# Mutational analysis of a minibinder against a rubrerythrin-domain protein

The target is a rubrerythrin diiron-binding domain-containing protein from an Acidobacteriota bacterium.

Target sequence: MRYKRDRFPAERPRSRRRRPETTMGRTLDDLLGVAIDHEIASQRLYRRALERTTDGPARAFLESLIEEEQGHERTLRELREMAIWDGSVPVDDEDLFAAPSASHGEDGVPADAGLDTLLAFAIRREHRARMLFEQAARAARHPELVSLFEGLAREEAQHHRDIEGRFLRQQGRLGDEM

Starting binder sequence: MSAAERVLIMLRIALERIRKLYSRLRAADDDDDDDDDDEVRELRRRIGKYMIMMRRLVGRLARALERQQ

Predicted structure:
């Protein structure tokens, strides 16, 4: 009879000798929390952009983005509730957790911002969300979680391209700086 | 990736966790050690939480599939 499985005895006793590690307190769960904040901010930015948009197809496009971001938010909240990762998987990239502390106004954007400004900030949020999902994929141990995060990252990257193609191409800035 | 595909992934992961917990529950029941009562109670509680979450996910899947028509 196998009494003792490979269940570890209690983790190491709480050590009083831990060094001050300012970068080692972050986990995959913390990363998902920051990702949720970005998804919520993107939704707000798209709703404000919708208020400045009268063209029917452009409005439908923005509405589809909001719906997709709501789906992402719901998925991330469910993953956090499931607590399905193996505890405190560390995430060492401090730039991923950089707060919008330099932000002023709601979501770091002035209340009177025009459409171009709103979309530029939304793209920035999409880019940060994509980086968070890519890091989550690298940190996840379950293969299907890796696949899920990679899919989310691809969707955020597609949103960026779609916004550029639809709204920002007239500036020519992205194609000219190479 | 569709919303339905994401929900299916989460359902499969939750089911895998439930199967592992249930396997531990059966092993604990076969052992007549007095500590088994506390472990069995905790395992049942965890399984219950996952079952509630799976019901929620099934509801989300049904809605996502209905939208696809």
């Amino acid at each position: 009879m196998r009494y003792k499985r490979d269940r570890f005895p209690a983790e190491r006793p709480r050590s009083r000798r831990r060094r001050p590690e300012t970068t080692m307190g972050r986990t995959l769960d913390d990363l998902l929390g920051v990702a949720i904040d970005h998804e919520i901010a993107s939704q707000r930015l798209y709703r404000r952009a919708l208020e400045r948009t009268t063209d029917g197809p452009a409005r439908a496009f923005l509405e589809s983005l909001i719906e997709e971001e709501q789906g992402h938010e719901r998925t991330l909240r469910e993953l956090r509730e499931m607590a399905i990762w193996d505890g405190s998987v560390p995430v060492d990239d401090e730039d991923l957790f950089a707060a919008p502390s330099a932000s002023h106004g709601e979501d770091g954007v002035p209340a009177d911002a025009g459409l171009d400004t709103l979309l530029a900030f939304a793209i920035r949020r999409e880019h940060r969300a994509r980086m968070l999902f890519e890091q989550a994929a690298r940190a996840a141990r379950h293969p299907e979680l890796v696949s899920l995060f990679e899919g989310l990252a691809r969707e955020e990257a597609q949103h960026h391209r779609d916004i550029e193609g639809r709204f920002l191409r007239q500036q020519g800035r992205l194609g000219d700086e190479m | 990736m569709s919303a339905a595909e994401r929900v299916l992934i989460m359902l499969r992961i939750a089911l895998e966790r439930i199967r592992k917990l249930y396997s531990r529950l059966r092993a604990a029941d076969d052992d007549d050690d007095d500590d088994d009562d506390d472990e069995v109670r905790e395992l049942r509680r965890r399984i219950g939480k996952y079952m509630i979450m799976m019901r929620r996910l099934v509801g989300r899947l049904a809605r996502a599939l209905e939208r696809q028509q």

All structures and binding effects described here are computed and remain to be confirmed by experiment.

## 1. Arg17→Gln

In the Arg17→Gln variant, predicted recognition of the target is better. Arg17, in the binder's first helix, only grazes the target loop at Ala83, Ile84 and Asp86, whereas Gln17 rests against Ile84. The shorter, neutral side chain may fit this loop more easily. Although binder Ile13 loses contact with target His142, the variant becomes the running best.

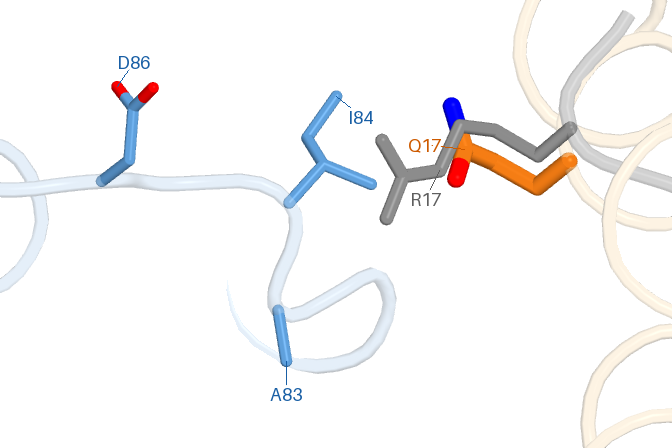
Arg17→Gln near target Ala83, Ile84 and Asp86, with the old side chain in gray, the new one in orange and target residues in blue. The close-ups each come from a single predicted structure, whose polar contacts are dashed; a bond that most other predictions lack is treated as absent in the text.

## 2. Ile13→Ser

The predicted consequence of Ile13→Ser is greatly weakened binding. Ile13, in the first helix, lies against target Glu144 and Leu145; with serine, the binder cannot be placed reliably on the target. A small polar residue probably leaves a hydrophobic space unfilled. Ile13 stays.

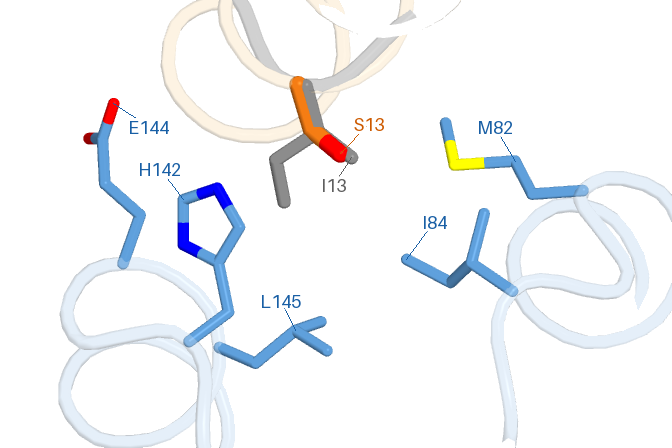
Ile13→Ser, laid onto the earlier pose, near target Met82, His142, Glu144 and Leu145.

## 3. Arg6→Leu + Arg12→Ala

For the binder in complex with the target, Arg6→Leu + Arg12→Ala is predicted to reduce affinity. In the first helix, Leu6 still meets target Leu152 but gives up arginine's contact with Leu148 and salt bridge to Glu155. Ala12 hardly reaches target Glu144, with which Arg12 forms another salt bridge. Binder Glu16 also loses its hydrogen bond to target His142. The lost charge pairs are a plausible cause, though the two mutations cannot be separated. Neither is kept.

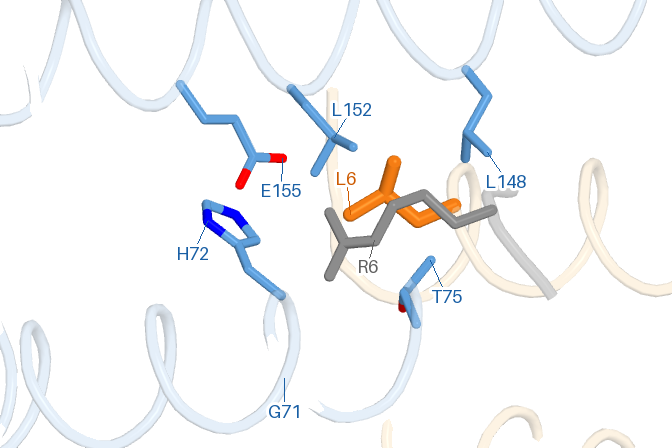
Arg6→Leu near target Thr75, Leu148, Leu152 and Glu155.

## 4. Ala14→Arg

For the Ala14→Arg variant, we'd expect binding to be far weaker than the running best's. Ala14, in the first helix, just brushes target Met82, and the arginine variant yields no dependable model of the complex. There may be too little room here for a long, charged side chain. The mutation is discarded.

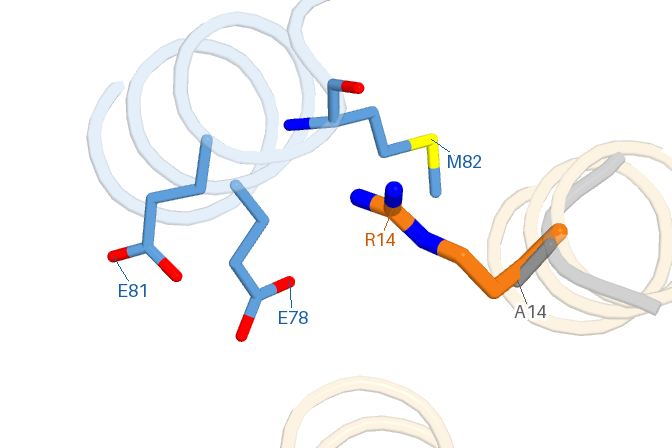
Ala14→Arg, laid onto the earlier pose, near target Glu78, Glu81 and Met82.

## 5. Ile9→Lys

In the Ile9→Lys variant, modelled recognition of the target is poorer. Ile9, in the first helix, sits against target Glu144 and Leu148. Lysine still touches Leu148 and adds a salt bridge to Glu144 and a hydrogen bond to Ser147, while binder Arg6 gains a hydrogen bond to target Thr75. These gains do not explain the decline; placing a charge beside a leucine may cost more than they return. Lysine is not retained.

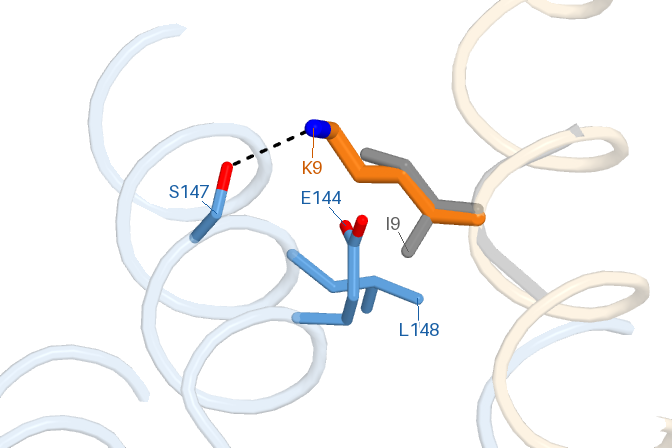
Ile9→Lys near target Glu144, Ser147 and Leu148, with the old binder laid onto the new pose.

## 6. Ile9→Val

Ile9→Val is predicted to preserve binding. Valine is one carbon smaller but maintains the contacts with target Glu144 and Leu148. Alongside the lysine result, this suggests that nonpolar character matters more here than exact size. The running best is unchanged.

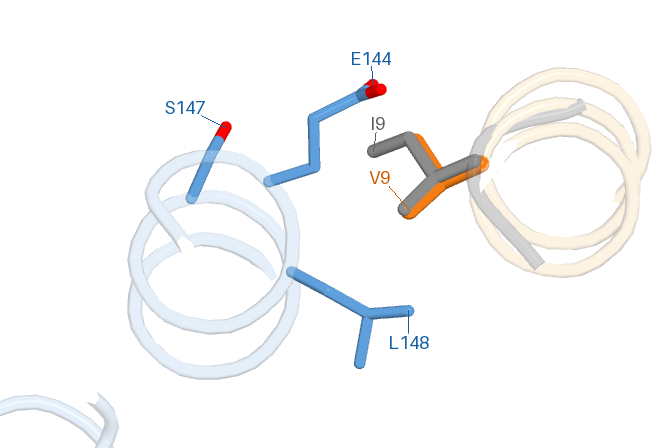
Ile9→Val near target Glu144, Ser147 and Leu148.

## 7. Leu57→Asn

In the modelled complex, Leu57→Asn is an affinity-neutral change. Leu57, in the binder's second helix, makes only glancing contact with target Glu78 and Met82. Asparagine hydrogen-bonds to Glu78, while binder Met53 gains packing against that glutamate and binder Arg60 loses it. The new bond may merely replace one with water. Leucine remains.

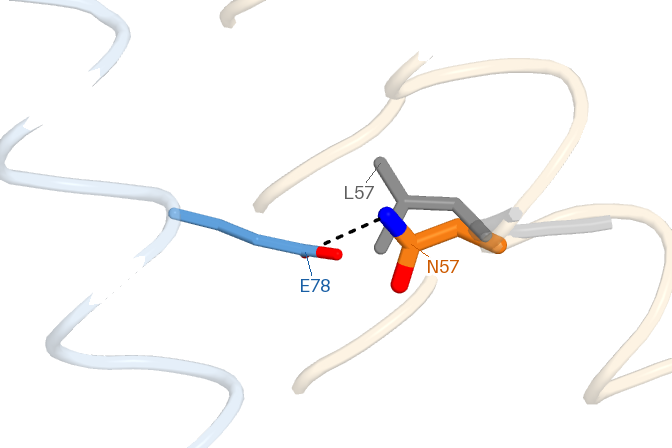
Leu57→Asn near target Glu78, with the old binder laid onto the new pose.

## 8. Ile9→Leu + Leu11→Ile + Met53→Leu

For the Ile9→Leu + Leu11→Ile + Met53→Leu variant, we'd expect binding to be stronger than the running best's. Leu9 adds target Ser147 to the existing contacts with Glu144 and Leu148. Position 11, also in the first helix, has no consistent target contact in either form. In the second helix, Leu53 stays against target Met82 and trades Glu81 for Glu78. Binder Arg6 also settles against target Thr75. A closer nonpolar fit could account for the gain, but no single mutation can be credited. All three are carried forward.

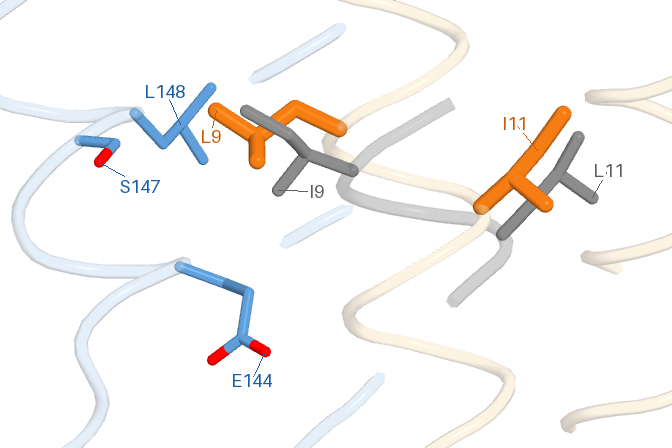
Ile9→Leu + Leu11→Ile, shown with target Glu144, Ser147 and Leu148.

## 9. Ala14→Ile

In the Ala14→Ile variant, predicted recognition of the target is poorer. Isoleucine turns alanine's marginal contact with target Met82 into full packing, so the contacts alone do not account for the loss. Together with the arginine result, it suggests that bulk is unwelcome here even when nonpolar. Ala14 stays.

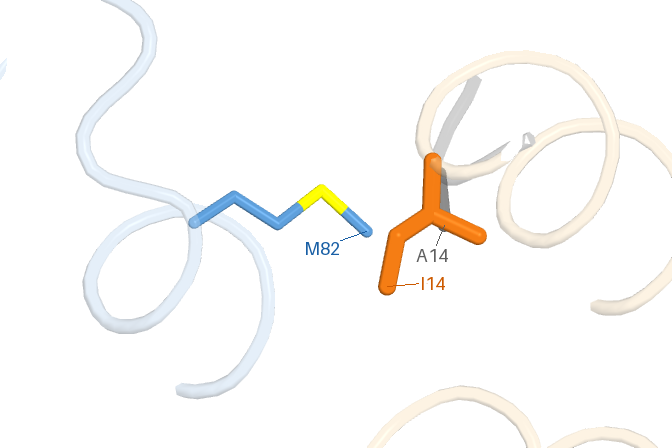
Ala14→Ile beside target Met82.

## 10. Arg6→Lys

The computed consequence of Arg6→Lys is weakened binding. Lysine retains the salt bridge to target Glu155 and contact with Leu148, but loses both the hydrogen bond and the packing with Thr75. A salt bridge between binder Arg56 and target Glu78 also disappears. Charge alone seems insufficient: arginine's broad guanidinium group can engage several partners at once. Arg6 is retained.

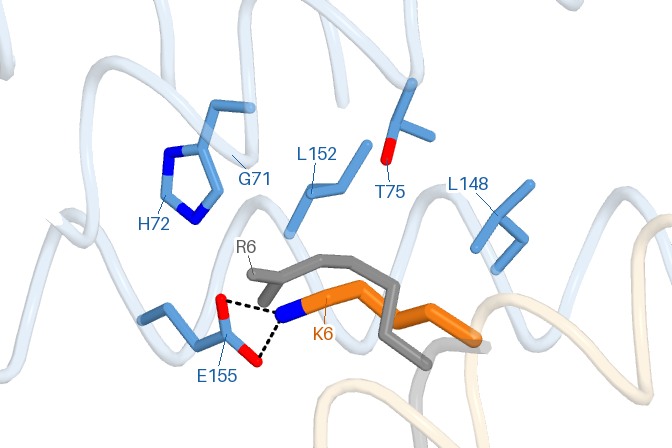
Arg6→Lys near target Thr75, Leu148, Leu152 and Glu155.

## 11. Glu16→Arg + Tyr50→Asn

For the binder in complex with the target, Glu16→Arg + Tyr50→Asn is predicted to enhance affinity. Glu16, in the first helix, has no persistent target contact in the running best. Arg16 lies against target His142, hydrogen-bonds to it and forms a salt bridge with Glu144. In the second helix, Asn50 still touches target Met82 but loses tyrosine's hydrogen bond to its backbone. Binder Gln17 now hydrogen-bonds to the backbone of target Met82 and Ala83, and binder Arg46 to that of Ala83.

The charge reversal plausibly suits Glu144, and the smaller Asn50 may let its neighbors approach the loop, but neither is tested alone. Both join the running best.

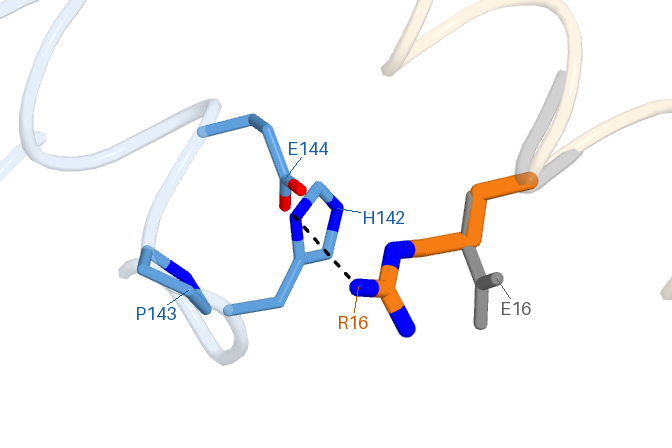
Glu16→Arg near target His142, Pro143 and Glu144, with the old binder laid onto the new pose.

## 12. Leu57→Ile

For the Leu57→Ile variant, we'd expect binding to be on par with the running best's. Isoleucine makes firmer contact with target Glu78, but binder Arg56 loses its salt bridge to that residue, and small packing gains and losses occur elsewhere. As with asparagine, the position appears tolerant. The mutation is not adopted.

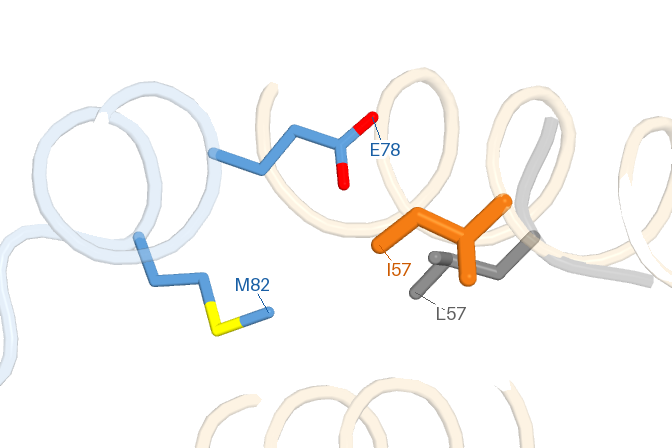
Leu57→Ile near target Glu78 and Met82.

## 13. Asp29→Val

In the Asp29→Val variant, predicted recognition of the target is intact. Neither side chain at this first-helix position engages the target, which probably explains why removing the charge matters little. Asp29 remains.

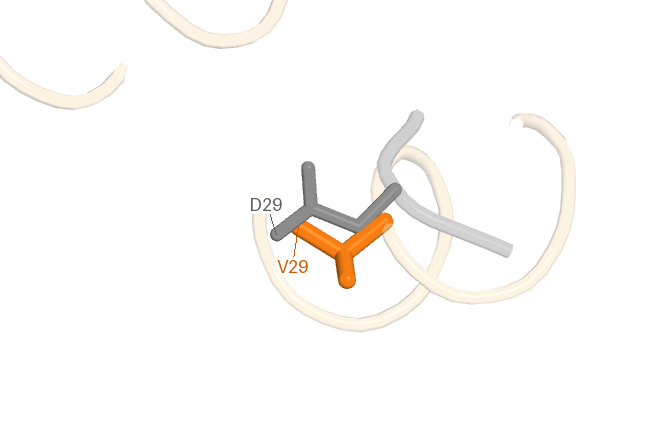
Asp29→Val, with no target residue close enough to be drawn.

## 14. Ala14→Val

The expected consequence of Ala14→Val is preserved binding. Ala14 now rests against target Met82, and valine does the same. The site seems to accommodate valine but not the larger isoleucine or arginine, although those were tried in earlier designs. Alanine is kept.

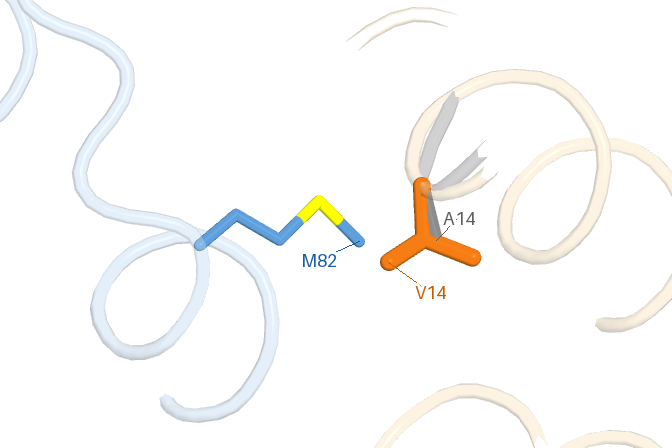
Ala14→Val beside target Met82.

## 15. Arg12→Ile

In the modelled complex, Arg12→Ile leaves affinity about the same. In the running best, Arg12 touches target Glu144 without forming a salt bridge, and isoleucine maintains that contact. With binder Arg16 now pairing with Glu144, the charge at position 12 may be dispensable. The running best stands.

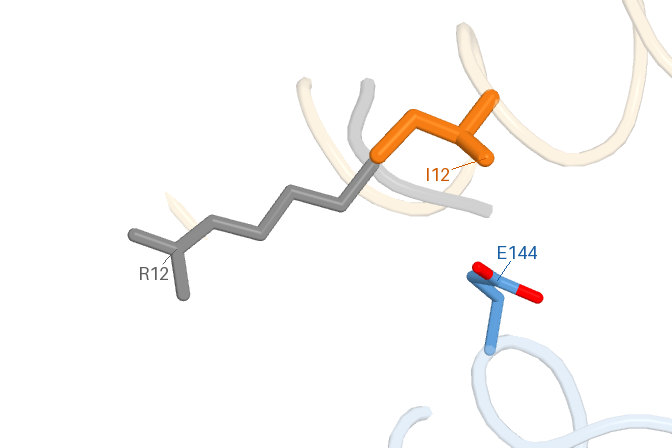
Arg12→Ile beside target Glu144.

## 16. Met10→Glu + Gln17→Arg + Glu39→Met

For the Met10→Glu + Gln17→Arg + Glu39→Met variant, we'd expect binding to be far weaker than the running best's. No credible bound arrangement emerges. Met10, in the first helix, nestles among target Thr75, Glu78, Leu79, Met82 and Leu148, so glutamate would put a negative charge in a largely nonpolar site beside another acid. Arg17 reverses the first trial's gain and replaces the glutamine that bonds to the target backbone. Glu39, in the second helix, has no regular target contact to lose. Met10→Glu is the likeliest cause, but it is not isolated. None of the three is kept.

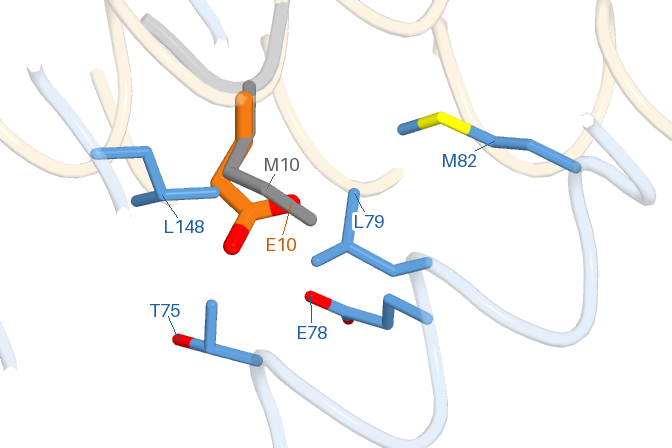
Met10→Glu, laid onto the earlier pose, near target Thr75, Glu78, Leu79, Met82 and Leu148.

## Final design

The best design is the one from trial 11, carrying Ile9→Leu + Leu11→Ile + Glu16→Arg + Gln at position 17 + Tyr50→Asn + Met53→Leu. Its interface is modelled with confidence, and it is predicted to bind far better than the starting design.

Final binder sequence: MSAAERVLLMIRIALRQIRKLYSRLRAADDDDDDDDDDEVRELRRRIGKNMILMRRLVGRLARALERQQ

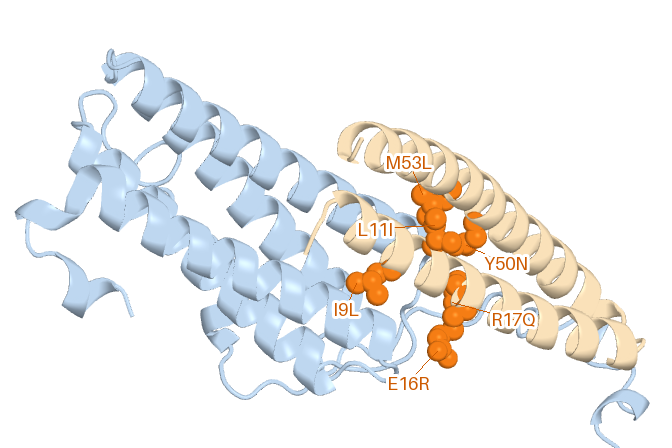
The final complex, with the target in pale blue, the binder in pale orange and side chains that differ from the start as orange spheres.

## What the target wants from a binder

The predictions favor a nonpolar center, with binder Leu9, Met10, Ile13 and Leu53 covering the target surface around Leu79, Met82, Leu145 and Leu148. Position 9 tolerates different aliphatic residues, position 13 appears to need hydrophobic bulk, and position 14 is best kept to alanine or valine.

Around that center, they favor basic side chains facing the target's acids. Binder Arg6 reaches target Glu155 and Thr75, and binder Arg16 meets target Glu144 and His142. The final model also pairs binder Lys20 with target Asp86, Arg56 with Glu78 and Glu81, and Arg60 with Glu78, though these pairs are untested. Glutamine is preferred to arginine at binder position 17, beside the target's Met82–Ile84 stretch. Binder positions 12, 29 and 57 tolerate the single mutations tried.

The predictions argue against charge or small polar residues in the nonpolar center, bulk at position 14 and replacement of Arg6. They also show that an added hydrogen bond or salt bridge does not by itself make a better design.